# Designing a minibinder against an Asp23/Gls24 family protein

The target is an Asp23/Gls24 family envelope stress response protein from Chloroflexota, possibly a single domain of it.

Target sequence: MSTYSGTPGKTTIAVDVLLTVARLTTLGVAGVTRMGHGSANRVKGFIRKHNVDEGVEIEVQDDIVYADLFVVLDKDANVRQVGSTIQQEVSRAILDIVGMQVGWINVHVEDIDYTSGD

The binder is a 69-residue miniprotein.

Starting sequence: MSNEELHDELKELLEKLLEIVGEEKAFRGLERIADKVIENLKGSSPKVKELMSKYIREEMKKIEEKRKQ

Predicted structure:
Amino acid sequence: MSTYSGTPGKTTIAVDVLLTVARLTTLGVAGVTRMGHGSANRVKGFIRKHNVDEGVEIEVQDDIVYADLFVVLDKDANVRQVGSTIQQEVSRAILDIVGMQVGWINVHVEDIDYTSGD
Amino acid sequence: MSNEELHDELKELLEKLLEIVGEEKAFRGLERIADKVIENLKGSSPKVKELMSKYIREEMKKIEEKRKQ
């Protein structure tokens, strides 16, 4: 395994980072109990290598990020409000931390978790 | 997600972030993510959440100190 020696390969590392940032940021939103599975066969454009990881699908085109997030929400969550919060927080995290613009984020609620004790 | 799983995830993310962004963005961004994930953990008491936050901040501080050497 070789390491970088002077010219960063930002696109490869950035996708790996983007997947993790998006997933952890989403898990930090109140009302989200876990990530969904998403579609392992979902394909969007030519940026598809490690662009799918546990409920997160990322495409990057011209340094603009596009994401599909698949989540399971708590039974008492306000779906519309939680979805909007996920979009805002993930977009903010990607811009503030990674320095990339977000084109769109789609939030897909795969399931409702009725096991939480509120 | 267990405490150990969260710790490993955040450490790995920090290491990758340090490769592509400046230290301030990496540490500040990771701290924000960690705080929110810890607060949203189900099944953990407030005391456990506080201990997790403390341990993660101490780990980030150790990494920061090594890089300043």

The site on the target is largely helical. Its hydrophobic surface includes Val17, Val21, Leu24 and Ile97, bordered by the charged Asp16, Arg23, Glu89 and Arg92 and by a turn running from Gly28 to Val32. The binder lays its first two helices against this surface.

All structures and outcomes here are in silico predictions, reflecting how a model rates the interface, and none is a measurement. Each mutant is made from, and compared with, the best design so far, called the parent. Edits always refer to binder residues.

## The two helices and the loop after them

The first mutant is Val37Ala + Lys42Arg. In the parent, Val37 of helix 2 rests against target Leu24, while Lys42, in the following loop, grazes target Thr33 and Asp113. The mutant outperforms in silico and becomes the parent. Ala37 only brushes target Leu24 and Gly28, Arg42 forms a salt bridge with target Asp74, and binder Met1 now meets target Leu27. The arginine's reach may help, as may a smaller residue at 37, but their effects cannot be separated.

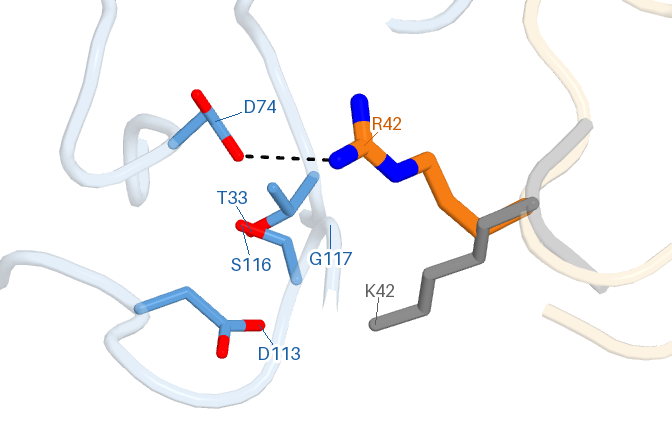
Lys42Arg near target Thr33, Asp74 and Asp113, with the old side chain in gray, the new one in orange and target residues in blue. Here and below, any dashes link polar atoms that lie close in one sampled model; a bond that most other predictions lack is treated as absent in the text.

Leu10Glu + Lys16Met alters helix 1. Leu10 lightly touches target Leu24, and Lys16 lies against target Asp16 and Val17, with a salt bridge to Asp16 and a hydrogen bond to target Thr20. The pair is predicted to be severely damaging, and the model cannot place the binder reliably. A carboxylate beside a hydrophobic surface could be responsible, as could the loss of lysine's polar contacts.

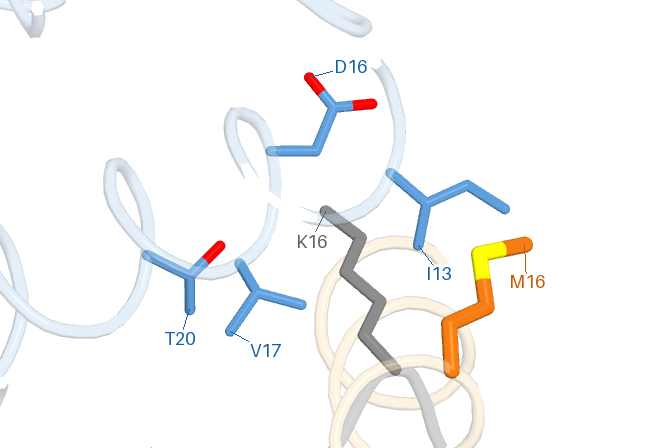
Lys16Met beside target Ile13, Asp16, Val17 and Thr20.

Leu30Val shortens a helix 2 residue that has no consistent contact with the target. This edit is predicted to boost binding and is carried forward. Val30 makes no lasting contact either, so the contacts do not explain the gain.

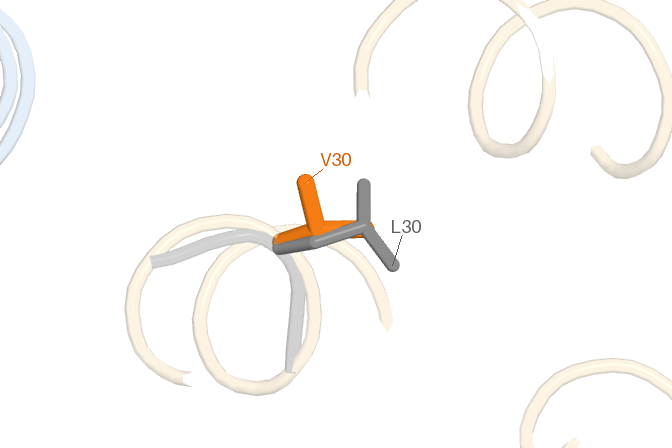
Leu30Val, with no target residue close enough to be drawn.

In Lys36Glu + Arg42Val, the first edit replaces a helix 2 lysine lying over target Gly28. The second replaces the arginine that touches target Thr33 and pairs with Asp74. The mutant underperforms badly in silico. Glu36 forms a salt bridge with target Arg92 but also sits near the like-charged Glu89, and Val42 loses hold of the target. Repulsion and the lost loop contacts may each outweigh the new ion pair.

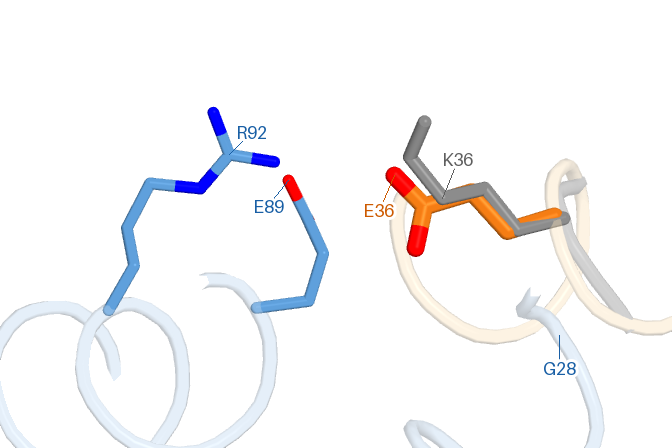
Lys36Glu with target Gly28, Glu89 and Arg92.

## Helix 1 and the flanking loops

Glu9Asp shortens the acidic side chain that pairs with target Arg23 and leans on Leu24. The change is predicted to be tolerated, with no real gain, so the parent stays. Aspartate keeps both interactions, suggesting that either length of acid fits here.

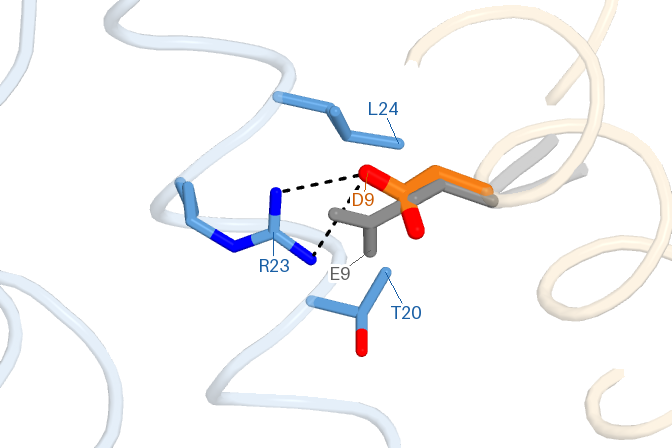
Glu9Asp next to target Thr20, Arg23 and Leu24.

Glu19Arg reverses the charge of a helix 1 residue that just grazes target Ile13. Predicted binding is essentially unchanged, and the edit is not kept. Arg19 finds no regular partner on the target, so this position is probably too peripheral for its charge to matter.

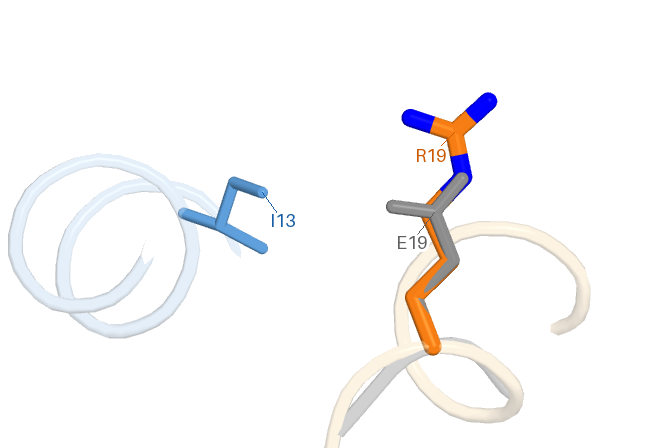
Glu19Arg near target Ile13.

Lys16His changes a residue whose main contact in the current parent is target Val17. In silico the mutant is level with the parent, which is retained. Histidine also rests on Val17, and its ring apparently substitutes for the aliphatic stem of lysine.

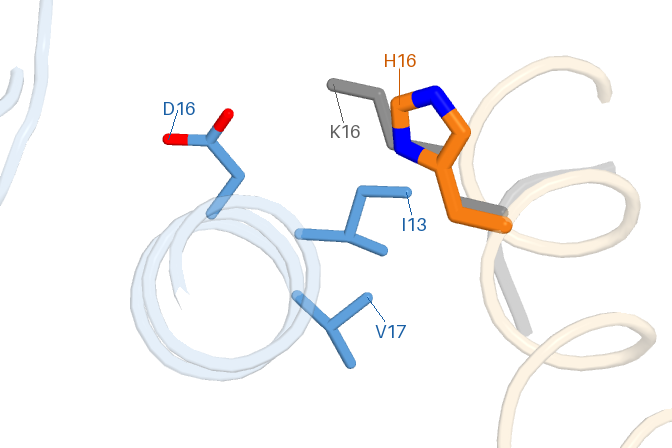
Lys16His alongside target Ile13, Asp16 and Val17.

Val21Thr + Arg42Ile edits two loops. Binder Val21, just after helix 1, skims target Ile97 and Val98, while Arg42 engages target Thr33 and Asp74. Together the edits are predicted to diminish binding sharply. Thr21 still brushes Ile97, and Ile42 makes no stable contact, although binder Leu41 now reaches target Leu27. As with valine, a short hydrophobic residue at 42 seems unable to replace arginine, but the new hydroxyl at 21 may share the blame.

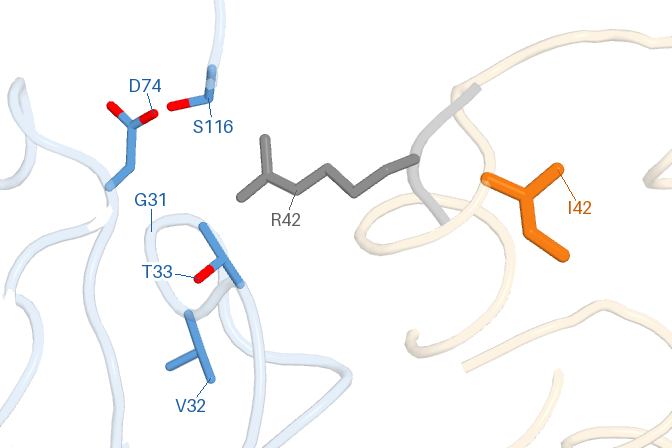
Arg42Ile with target Gly31, Val32, Thr33, Asp74 and Ser116.

## The hydrophobic center and the target's turn

Leu13Val + Ile33Val trims one side chain on each helix. Leu13 sits against target Thr20 and Val21, and Ile33 against target Val21, Leu24 and Ile97. The mutant falls far below the parent in silico, and no dependable binding pose emerges. Each valine is a carbon smaller than the residue it replaces, which probably leaves the center underpacked, though one edit alone might be the cause.

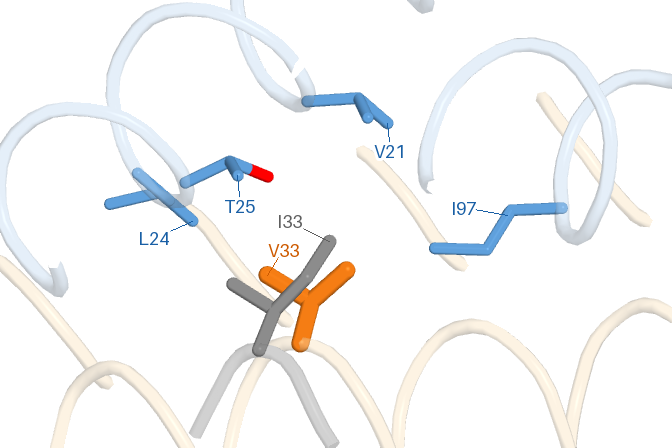
Ile33Val among target Val21, Leu24, Thr25 and Ile97.

The next mutant is Leu10Tyr + Asn40Val. Leu10 contacts target Leu24. Asn40, on helix 2, covers target Gly28 and hydrogen bonds to the backbone of Leu27, Val29 and Val32. This combination is predicted to be highly damaging, and the binder's placement becomes uncertain. Tyrosine may be too bulky at 10, or a branched, nonpolar valine may fit poorly against the exposed backbone of the turn.

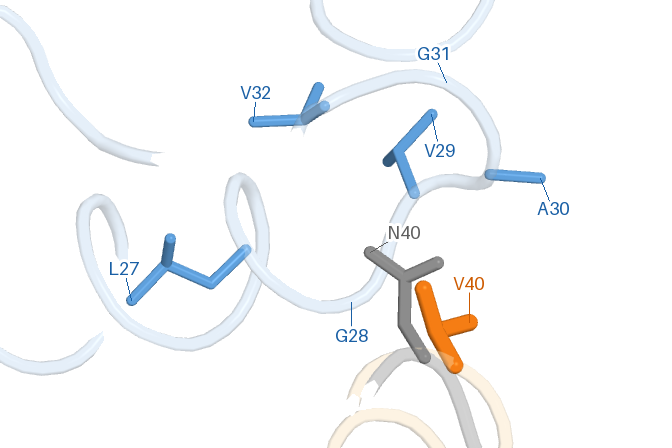
Asn40Val at the target segment from Leu27 to Val32.

## The polar edges of the site

His7Leu + Lys16Arg changes two residues in helix 1. His7 has no persistent target contact, and Lys16 rests on target Val17. The pair is predicted to be advantageous, and this mutant becomes the parent. Arg16 keeps the Val17 contact and forms a salt bridge with target Asp16, while binder Ile20 loses touch with target Ile13. The salt bridge is a plausible source of the gain, but Leu7, which stays clear of the target, could help by stabilizing the helix.

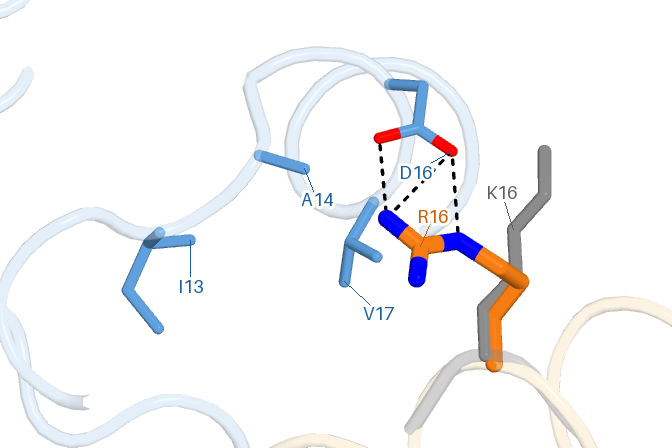
Lys16Arg with target Ile13, Ala14, Asp16 and Val17.

Glu9Ser + Arg16Asn replaces two charged residues. Glu9 pairs with target Arg23, and Arg16 pairs with target Asp16 while touching Val17. The mutant performs about as well as the parent in silico and is not adopted. Both salt bridges disappear, but Ser9 meets target Leu24 and Asn16 meets target Ile13. Binder Leu13 also gains target Val17, and binder Ile20 gains target Ile13 and Ala14. This extra packing may offset the lost ion pairs, neither of which appears essential.

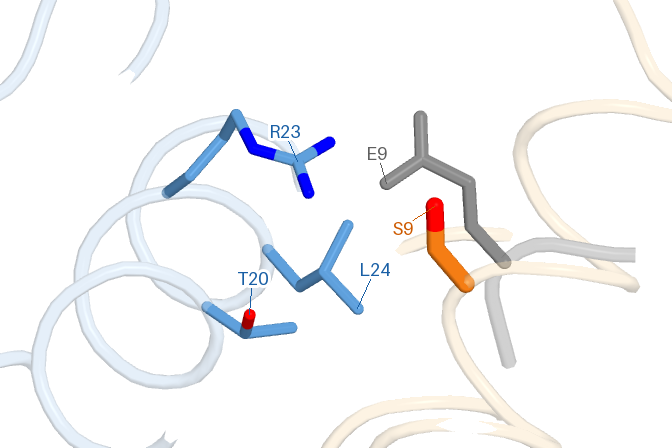
Glu9Ser beside target Thr20, Arg23 and Leu24.

Ile38Leu + Arg42Lys makes two chemically conservative swaps. Ile38, on helix 2, makes no regular target contact, and in this parent Arg42 lies against target Thr33 and Ser116. The prediction is that binding is greatly diminished. Neither Leu38 nor Lys42 keeps in contact with the target. Positive charge alone may be insufficient at 42, where arginine offers a broad, flat guanidinium group, although Leu38 could also disturb the binder's own packing.

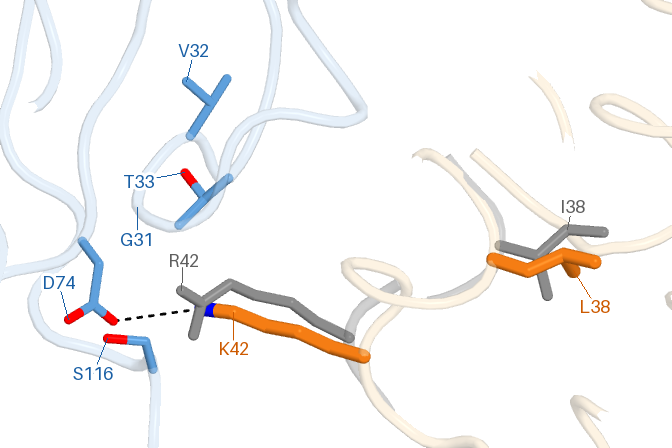
Arg42Lys and Ile38Leu, with target Gly31, Val32, Thr33, Asp74 and Ser116.

## Around target Leu24 and Gly28

Ala37Arg puts a long, charged side chain where alanine just brushes target Leu24, Leu27 and Gly28. The mutant underperforms in silico. Arg37 lies against Leu27, but binder Met1 loses target Leu24 and Leu27, and binder Leu10 loses Leu24. The arginine appears to crowd out hydrophobic contacts that a small residue permits.

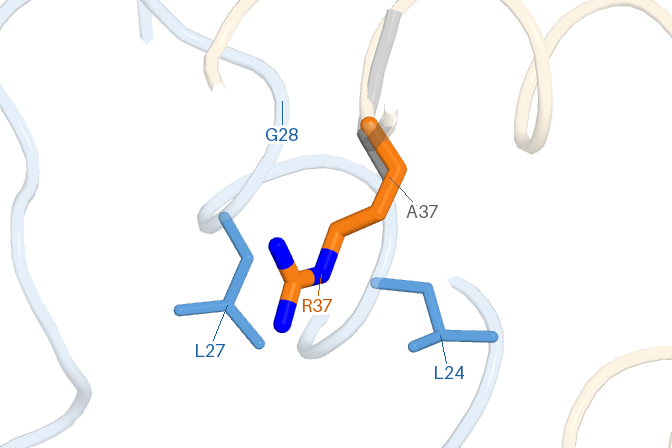
Ala37Arg near target Leu24, Leu27 and Gly28.

Glu9Tyr + Lys36Val replaces the partner of target Arg23 and the lysine covering target Gly28. These edits are predicted to be very damaging, leaving the model unsure where the binder sits. Since the Ser9 mutant tolerates losing the salt bridge, likelier causes are tyrosine's bulk or valine's short reach and weaker helix preference.

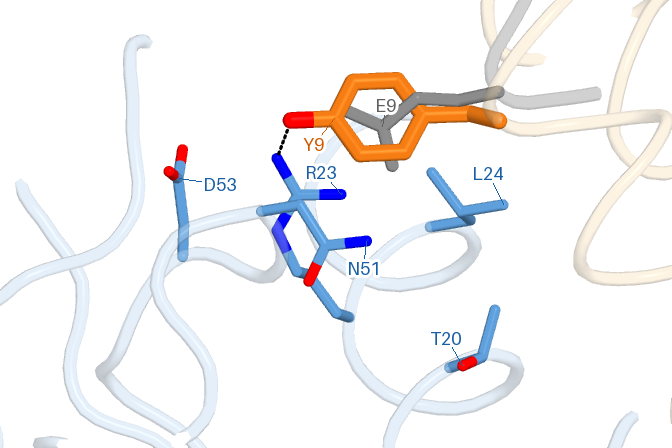
Glu9Tyr with target Thr20, Arg23, Leu24, Asn51 and Asp53.

Asn40Gln lengthens the amide that hydrogen bonds to the backbone of target Leu27, Val29 and Val32. The edit is predicted to be neutral, and the parent stands. Gln40 gives up those bonds and lies across target Gly28, Val29 and Ala30, while binder Leu10 loses target Leu24. Broader contact with the turn may compensate for the missing hydrogen bonds.

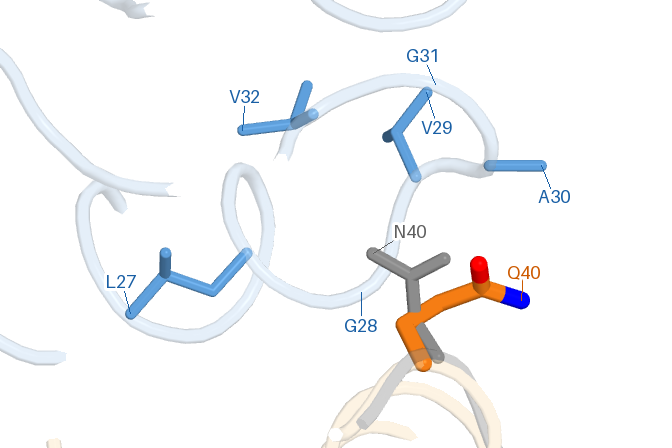
Asn40Gln against the target segment from Leu27 to Val32.

## What the target wants from a binder

The best design is the His7Leu + Lys16Arg mutant, which also inherits Leu30Val, Val37Ala and Lys42Arg. It far outperforms the starting design in silico, and its interface is modelled with confidence.

Final sequence: MSNEELLDELKELLERLLEIVGEEKAFRGVERIADKAIENLRGSSPKVKELMSKYIREEMKKIEEKRKQ

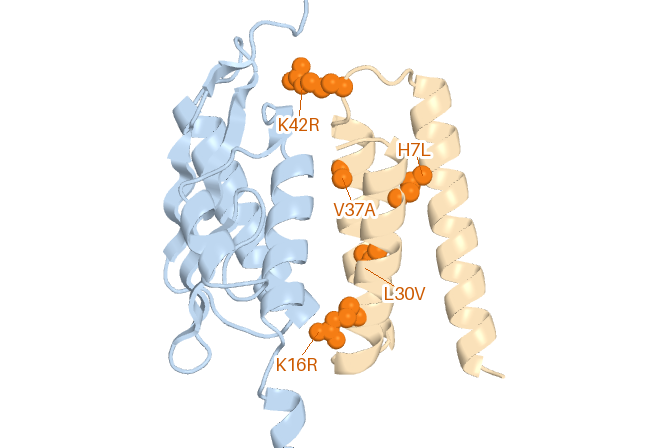
The final complex, with the target in pale blue, the binder in pale orange and side chains that differ from the start as orange spheres.

The predictions favor an aliphatic center. Binder Leu10, Leu13, Leu17, Ile20 and Ile33 cover target Val17, Thr20, Val21, Leu24 and Ile97, and binder Met1 extends this patch to target Leu27. A small residue at binder position 37 seems to leave room for that packing. At the target's turn, an amide suits binder position 40, with Lys36 over target Gly28 and arginine at 42 beside target Thr33 and Ser116.

The charged rim looks more forgiving. Binder Glu9, Arg16 and Arg32 pair with target Arg23, Asp16 and Glu89, respectively, but smaller polar residues are predicted to be tolerated at 9 and 16. Binder Leu7 and Val30 are retained without any steady target contact to explain their role.

The predictions argue against arginine at 37. On the weaker evidence of paired edits, they also disfavor shrinking 13 and 33 together, glutamate or tyrosine at 10, tyrosine at 9, glutamate or valine at 36, valine at 40, and valine, isoleucine or lysine in place of Arg42.